Antibody Fv design against a Petrosaviidae DM2 domain-containing protein

A loop lysine is the most distinctive residue of this site on the target, a DM2 domain-containing protein from Petrosaviidae. It meets both antibody chains, next to a helical patch of aromatic and aliphatic side chains.

Target sequence: MAECPKKVASLIDLANLPTTLREFVGQSQISRLGCFIRVWSYIKDHNLQDQNNKNLVNCDDKLKSILLGKPQVDLAELPMLIKLHFPTEPKR

Starting Fv: VH: EVQLVQSGAEVKKPGSSVKVSCKASGYLSLYRWTHWVRQAPGQGLEWIGEILPVVGDTKYNQKFKDRATLTVDKSTSTAYMELSSLRSEDTAVYYCARIGEDNDSNAFGVWGQGTLVTVSS VL: DIQMTQSPSSVSASVGDRVTITCKASQSISNALAWYQQKPGKSPKLLIYKAGTLASGVPSRFSDSGSGTDFTLTISSLQPEDFATYFCQQTRSDPLTFGGGTKVEIK

The two are predicted to dock like this:
């Protein structure tokens, strides 16, 4: 249920997550926070942080594809935008 | 409305350390950069650094890099600034600050009330 | 680091006066400039950011002009509540740096 969606996973390789991190945080919490951590790492590696506002991200084409096509997003929007890729069905 | 509430004034001796706290109220406070700025009496403002609480990433003004440590307690939404090897020149009001909600600028629209740190023998 | 040079260091003025404060950056910062007002014992208050945009609730008598390296804050008609110290700040690059301040005093 709380796994990182395939779109976000293609941006961030889930197979590279440290096993200890997955074991200590729990499956659903790893998926949400882990996805944020990977998106943030992508933002840093590609220098996507806005020069004029450190809380803003200027999305490249890959980020737009997972963030509703937005050309720019606030860091505070990211957890909600990432959550849209998760199923809403109850945990079984 | 985001509010930043800081810890009380401190008096310290040279060579010691001080740890100032800044508790953020409001929605999604973990996903916003928290900045630290200081002001010596009768002087201008100096940027110390910033921290992104959700991941703990930091950036420091090179002037403070070896003595300042920024941390966060995510469970309480509280940021901390620790300054070590204190000298009399470190006597200042220390502020936490955040970029305002509705601008595309690194300008600080939200400030804590300030914490006076006095370093004297 | 980008140095911000602010002048004058103080100005004596009367209510109703037009007050002009200048700020010069050591290299181009485009429009990445902010102005703050600070009263004794209080935190700074953001007046203007992005060189020309008034922060919410700031009276229209405050304005600025300039881009690149030379910037000016203008108070078109000084009011009693405007006696304070004013700082500029460049918001272009780390470390974020501030001008030395201008104290506006009653004449």
């Amino acid at each position: 249920m709380a796994e990182c969606p395939k779109k976000v996973a293609s941006l961030i390789d889930l197979a590279n997550l440290p096993t200890t991190l997955r074991e200590f945080v729990g499956q659903s919490q790893i998926s949400r926070l882990g996805c944020f951590i990977r998106v943030w790492s992508y933002i840093k590696d590609h220098n996507l942080q806005d020069q004029n506002n450190k809380n803003l991200v200027n999305c490249d084409d890959k980020l737009k594809s997972i963030l509703l096509g937005k050309p720019q997003v606030d860091l505070a929007e990211l957890p909600m935008l990432i959550k849209l890729h998760f199923p809403t069905e109850p945990k079984r | 409305e985001v509010q930043l509430v800081q810890s009380g004034a401190e008096v310290k001796k040279p060579g010691s350390s001080v740890k100032v706290s800044c508790k953020a109220s409001g929605y999604l406070s973990l996903y916003r950069w928290t900045h630290w700025v200081r002001q010596a009496p009768g002087q201008g403002l100096e940027w110390i650094g910033e921290i992104l609480p959700v991941v703990g990433d930091t950036k420091y003004n090179q002037k403070f890099k070896d003595r300042a440590t920024l941390t966060v307690d995510k469970s309480t939404s509280t940021a901390y600034m620790e300054l070590s090897s204190l000298r009399s020149e470190d006597t200042a009001v220390y502020y936490c600050a955040r970029i305002g909600e509705d601008n595309d600028s690194n300008a600080f629209g939200v400030w804590g009330q300030g914490t006076l740190v006095t370093v004297s023998s | 680091d980008i140095q911000m040079t602010q002048s004058p260091s103080s100005v004596s003025a009367s209510v109703g006066d037009r007050v002009t404060i200048t700020c010069k950056a050591s290299q181009s910062i485009s429009n990445a400039l902010a102005w703050y007002q600070q009263k004794p014992g209080k935190s700074p208050k953001l007046l203007i950011y992005k060189a020309g945009t008034l922060a919410s609730g700031v009276p229209s008598r405050f304005s600025d002009s300039g881009s690149g390296t030379d910037f000016t804050l203008t108070i078109s008609s000084l009011q009693p509540e405007d006696f304070a110290t004013y700082f500029c700040q460049q918001t272009r690059s780390d470390p974020l740096t501030f001008g030395g301040g201008t104290k506006v005093e009653i004449k």

All structures and outcomes here are computed, with no binding measurements behind them. Numbering is sequential along each chain rather than by an antibody scheme. Binder residues are marked VH or VL, and unmarked residues are the target's.

At the start, that lysine, K54, forms salt bridges with VH E50 and VL D94, while VH W33 and CDR-H3 hydrogen-bond to its loop, Q51 to N55. VH Y31, VH L52, VH V54 and VH V55 cover the helical patch of F36, W40, L75, A76 and P79. VH R32 pairs with D74, and VH D57 with K44. Each mutant is made from the parent, the best design so far, and its swaps are kept only if it improves on that parent.

1. The VH R32->L/V55->T/S105->G mutant is predicted to bind far less well than the parent. It has no reliable bound model, so only the old contacts offer clues. Leucine in CDR-H1 cannot keep the salt bridge to D74, threonine brings a hydroxyl to where valine meets F36, and glycine may loosen the CDR-H3 backbone that bonds to N52.

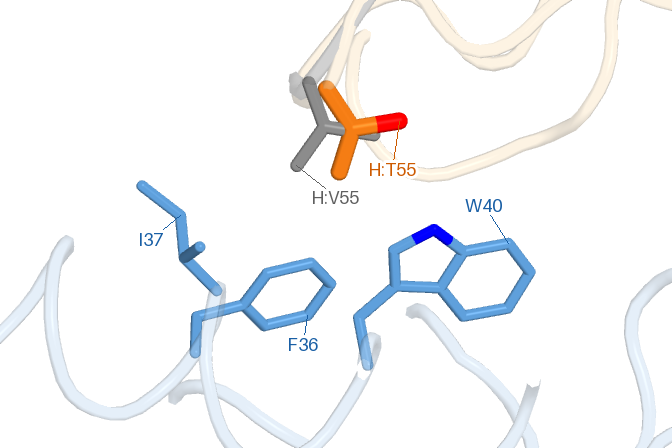
VH V55->T laid onto the parent's pose, with the old side chain gray, the new one orange, and target F36, I37 and W40 blue. Throughout, dashed lines are the polar contacts of just the one model drawn; only those that persist from model to model count as bonds in the text.

2. Incorporating VH R32->L/W33->Y/D57->V is expected to reduce affinity sharply. Again the complex cannot be placed with confidence. The swaps remove the charges that pair with D74 and K44, the carboxylate that bonds to W40, and the indole lying against W40, K54 and N55. Any of these could matter.

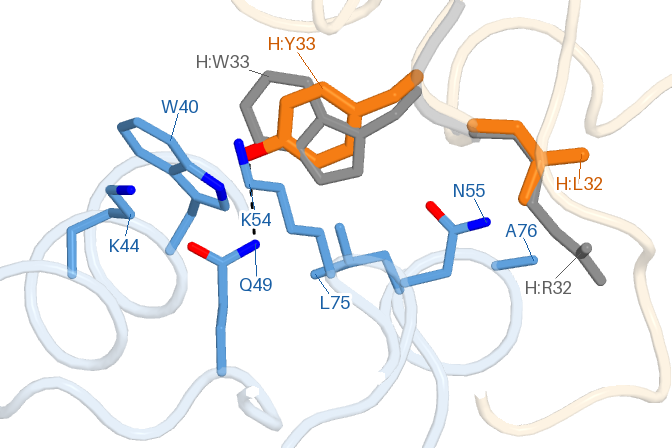
VH R32->L/W33->Y with target W40, K54, N55 and L75.

3. When VH R32->Q/V54->Y/N103->L is applied, modelled binding weakens. VH Q32 trades the D74 salt bridge for a hydrogen bond and rests against N55 and A76. VH Y54 reaches L33 as well as F36, and VH L103 keeps the backbone bond to N53. The added packing may not make up for the lost charge pair.

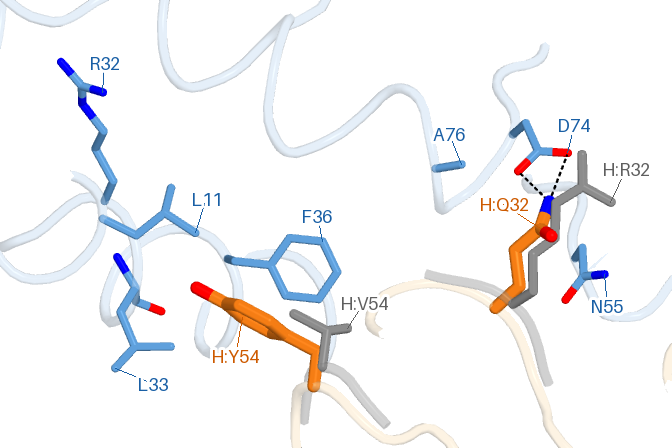
VH R32->Q/V54->Y with target L33, F36, N55 and D74, the parent laid onto the new pose.

4. If VH Y31->R/R32->N/K59->D is introduced, predicted binding becomes much weaker. No dependable pose emerges. VH D59 removes a positive charge near K54, which looks favorable in isolation, but VH R31 brings a charge to the nonpolar surface of F36, A76 and P79, and VH N32 cannot form a salt bridge with D74.

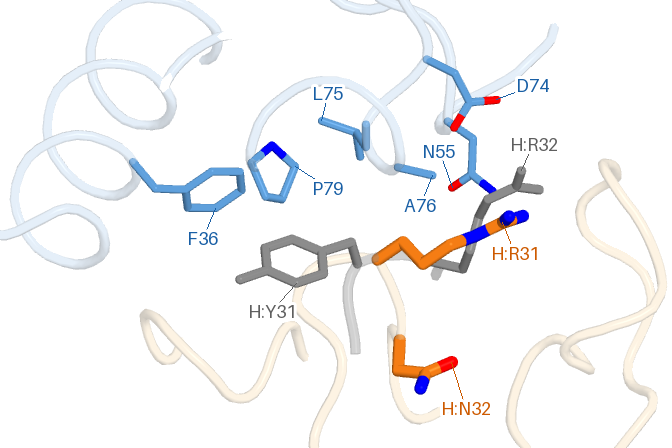
VH Y31->R/R32->N with target F36, D74, A76 and P79.

5. The VH D104->N swap seems to help predicted binding, and this mutant becomes the parent. The CDR-H3 aspartate only grazes N52 and N53, whereas asparagine hydrogen-bonds to N53. An amide of similar size that can donate as well as accept probably suits this polar loop better. VH I99 also settles against K54, and the VL R92 backbone bonds to Q51.

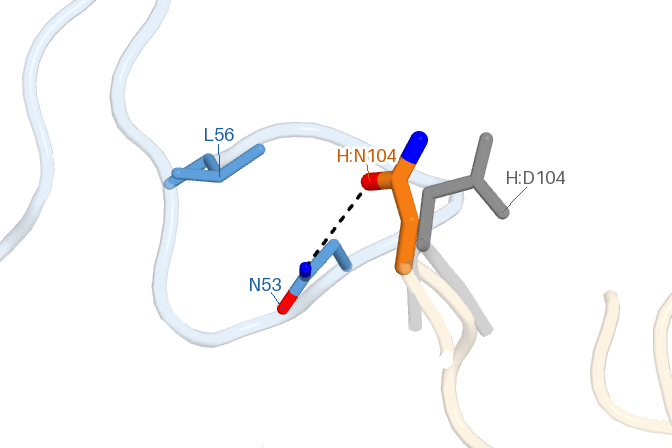
VH D104->N with target N53 and L56, the previous parent laid onto the new pose.

6. The VH Y31->M mutant's computed binding parallels the parent's, so tyrosine stays. Methionine covers the same F36, A76 and P79 surface. This CDR-H1 position therefore appears to work through hydrophobic bulk, with no strict need for a ring or a hydroxyl.

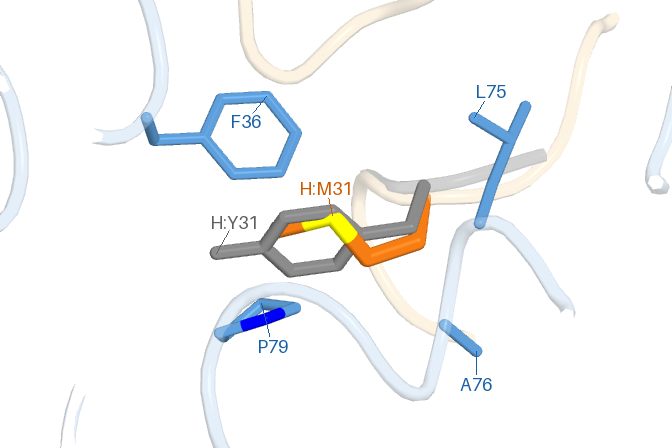
VH Y31->M with target F36, L75, A76 and P79.

7. Incorporating VH Y31->L/E50->W/N104->H is predicted to reduce affinity greatly. VH L31 retains the tyrosine's contacts, but VH W50 in CDR-H2 gives up the K54 salt bridge and finds no stable partner, and VH H104 loses the bond to N53. K54 also loses its backbone bond to VH W33 and its packing with VH H35 and VH I99, making the disturbed lysine site a likely cause.

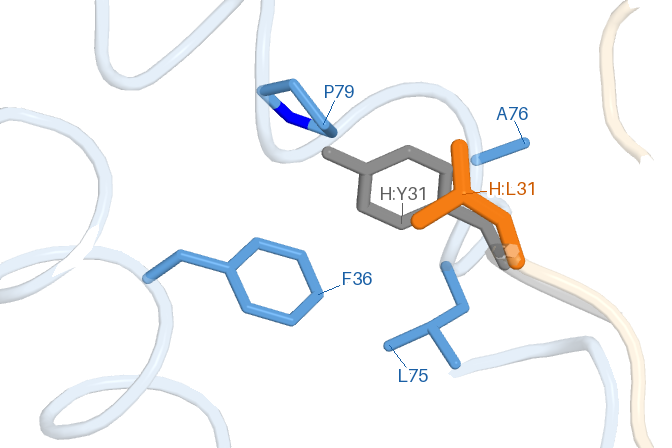
VH Y31->L with target F36, L75, A76 and P79.

8. When VH Y27->L/Y31->F/V55->H is applied, binding is expected to weaken greatly. VH Y27 has only a glancing contact with L11 to lose. VH F31 holds F36 and P79 but lets go of A76, while VH H55 holds I37 and W40 but lets go of F36. Thinner coverage of the helical patch may contribute, though these modest changes do not fully explain so large a drop.

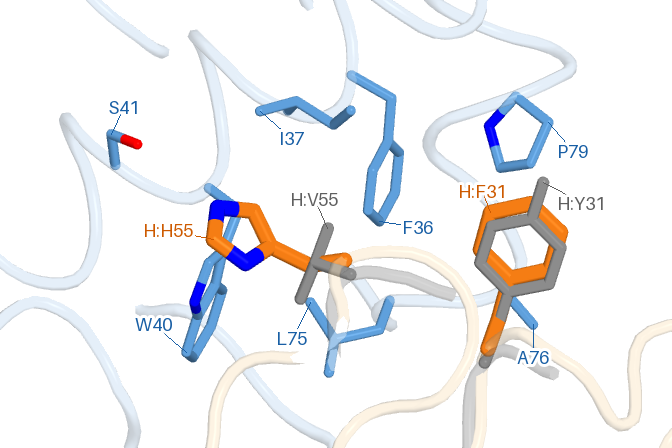
VH Y31->F/V55->H with target F36, I37, W40, A76 and P79.

9. If VL R92->Q is introduced, modelled binding weakens. This CDR-L3 position loses its hydrogen bond to Q51, although the VH W33 backbone gains one to N55. The lost bond comes from the binder's main chain, so arginine may act indirectly, by holding its loop in position.

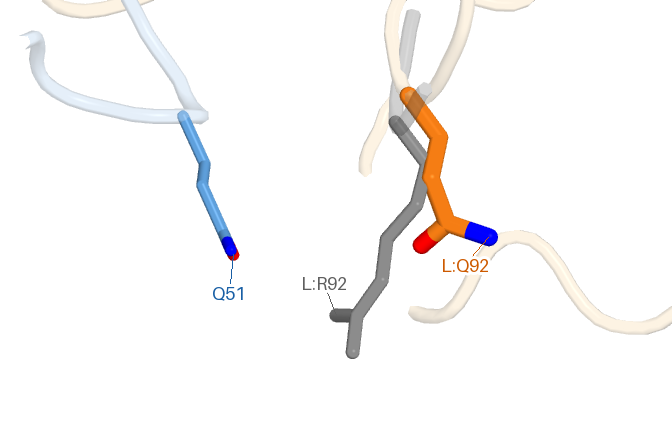
VL R92->Q with target Q51.

10. The VH L28->Y/VH N104->F/VL T91->V combination seems to hurt predicted binding. VH Y28 gains packing against A76, and VL V91 stays marginal to Q51. VH F104 has no polar side-chain group to bond with N53, a plausible source of the decline. The contact of VH H35 with K54 and the bond from VL R92 to Q51 also disappear.

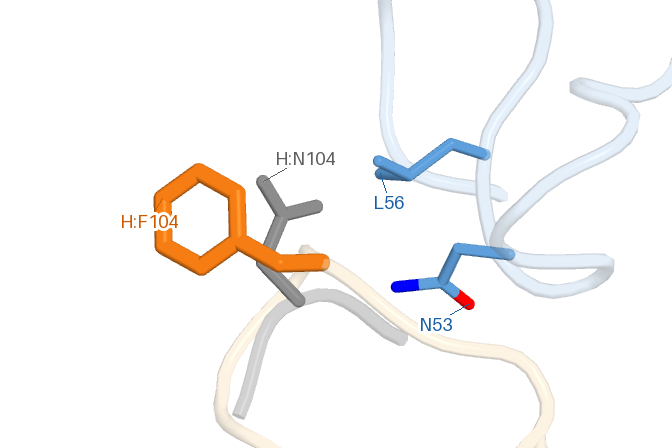
VH N104->F with target N53 and L56.

11. The VH R32->Y/W33->Y/T34->M mutant underperforms the parent in predicted binding. VH Y32 leans on A76 instead of pairing with D74. VH Y33 bonds to Q49 and touches K54 and L75, but gives up W40 and the K54 backbone bond. VH M34, like the threonine, makes no lasting contact. VH H35 and VH I99 also leave K54, and VH N106 loses its Q51 bond, so the cost may be spread widely.

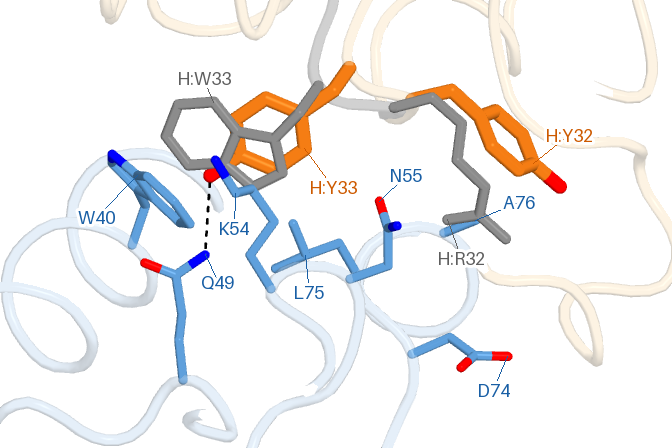
VH R32->Y/W33->Y with target W40, Q49, K54, D74 and A76.

12. Incorporating VH Y31->F/VH V54->F/VL D94->W is expected to cut affinity steeply. Both phenylalanines preserve the old packing, and VH F54 adds L33. VL W94 lies against K54 but cannot balance its charge as aspartate does, which is the likeliest problem. VH H35 and VH N106 also lose packing with K54, and VL R92 loses its Q51 bond.

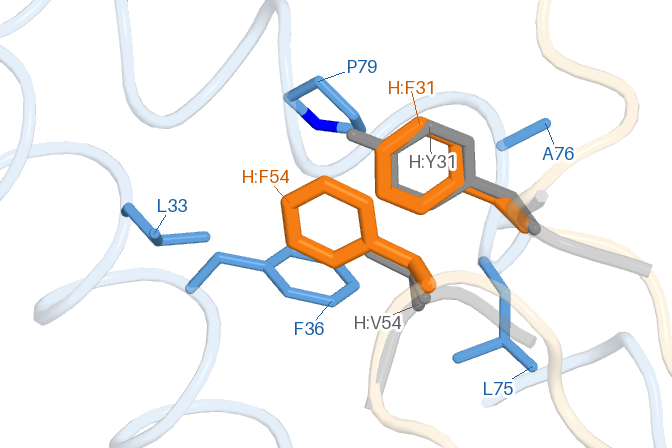
VH Y31->F/V54->F with target L33, F36, A76 and P79.

13. When VH N104->D/VL G52->S/VL R92->K is applied, computed binding weakens. Restoring the aspartate removes the N53 bond, and VH I99 slips off K54, consistent with undoing mutant 5. VL K92 keeps a positive charge but only brushes Q51. The CDR-L2 position makes no sustained contact before or after.

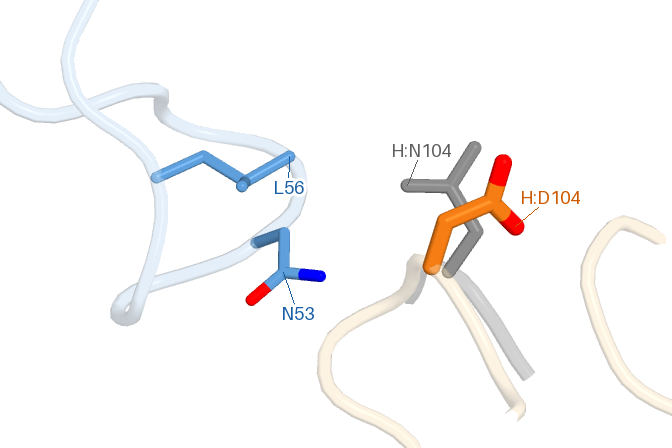
VH N104->D with target N53 and L56.

14. If VH W33->F/VH L52->F/VL L96->F is introduced, predicted binding improves, and this mutant becomes the parent. VH F33 leaves K54 and its backbone to sit against W40 and L75. VH F52 adds F36 to the leucine's contacts with W40 and L75, and VL F96 in CDR-L3 presses on K54, which leucine scarcely reaches. VH L28 also meets A76. This fuller packing apparently outweighs the losses, which include the packing of VH H35 and VH E50 with K54 and the VL R92 bond to Q51. No single swap can be credited.

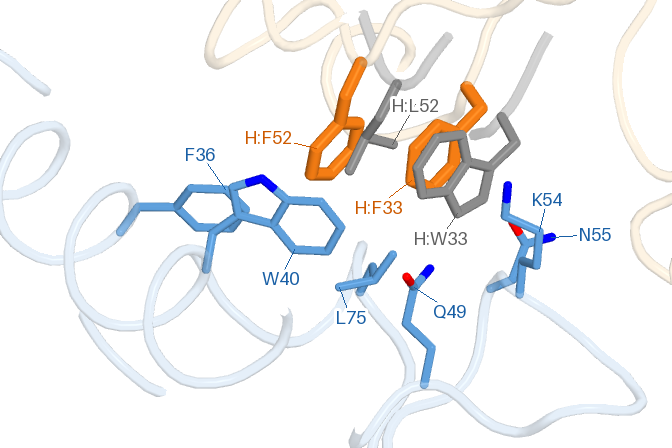
VH W33->F/L52->F with target F36, W40, K54 and L75.

15. The VH S105->R swap seems to hurt modelled binding. In the parent this CDR-H3 serine only skims N52 and N53. Arginine packs against N52, and VH N106 gains contact with N53, so the contacts do not explain the decline.

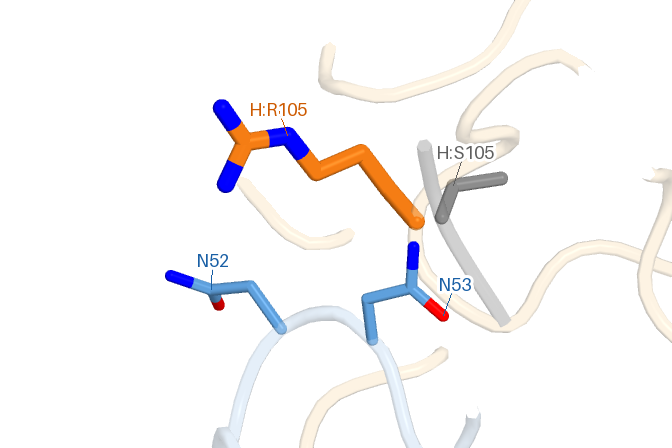
VH S105->R with target N52 and N53.

16. The VH N106->Q mutant's predicted binding falls far below the parent's. The CDR-H3 asparagine bonds to the backbone of Q51 and K54, and its own backbone bonds to that of N52. Glutamine merely rests on N53 and K54. One extra methylene probably puts the amide out of register with the loop. The VH N104 bond to N53 goes too, as does the packing of VH R32 with N55 and VH V55 with F36, although VH E50 regains packing with K54.

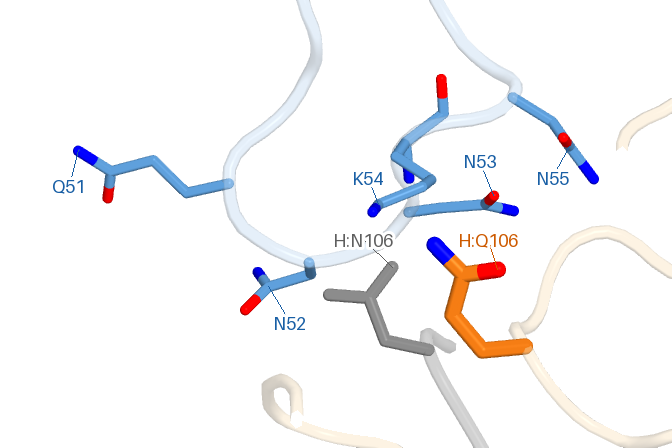
VH N106->Q with target Q51, N52, N53, K54 and N55.

The best design overall carries VH W33->F/L52->F/D104->N and VL L96->F, and it is predicted to bind far better than the starting Fv, with a confidently modelled interface.

Final Fv: VH: EVQLVQSGAEVKKPGSSVKVSCKASGYLSLYRFTHWVRQAPGQGLEWIGEIFPVVGDTKYNQKFKDRATLTVDKSTSTAYMELSSLRSEDTAVYYCARIGEDNNSNAFGVWGQGTLVTVSS VL: DIQMTQSPSSVSASVGDRVTITCKASQSISNALAWYQQKPGKSPKLLIYKAGTLASGVPSRFSDSGSGTDFTLTISSLQPEDFATYFCQQTRSDPFTFGGGTKVEIK

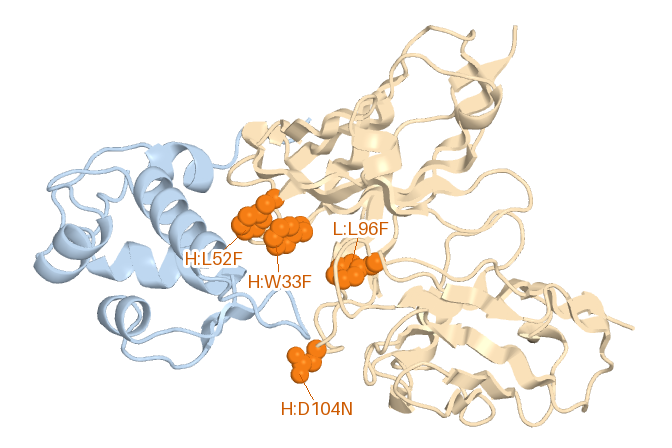
The whole final complex, with the target pale blue, the binder pale orange, and side chains that differ from the start as orange spheres.

Around K54, the predictions favor acids at VH 50 and VL 94, with phenylalanine at VL 96 alongside. Both mutants that trade one of these acids for tryptophan fare much worse, though each carries other swaps. Along the rest of that loop they favor asparagine at VH 104 and VH 106 and arginine at VL 92, each supported by a single swap. Even the close substitutes aspartate at VH 104 and glutamine at VH 106 are best avoided, as is arginine at VH 105.

On the helical patch, they favor nonpolar cover: phenylalanines at VH 33 and VH 52, tested only together with VL F96, tyrosine or methionine at VH 31, and valines at VH 54 and VH 55. Larger rings at VH 54 reach L33 but appear only in mutants predicted to bind less well. Beside the patch, they favor keeping VH R32 against D74 and VH D57 against K44 and W40, although neither is tested alone. Overall, the predictions reward added packing when the salt bridges and the CDR-H3 asparagine bonds stay intact, and disfavor it when it comes at their expense.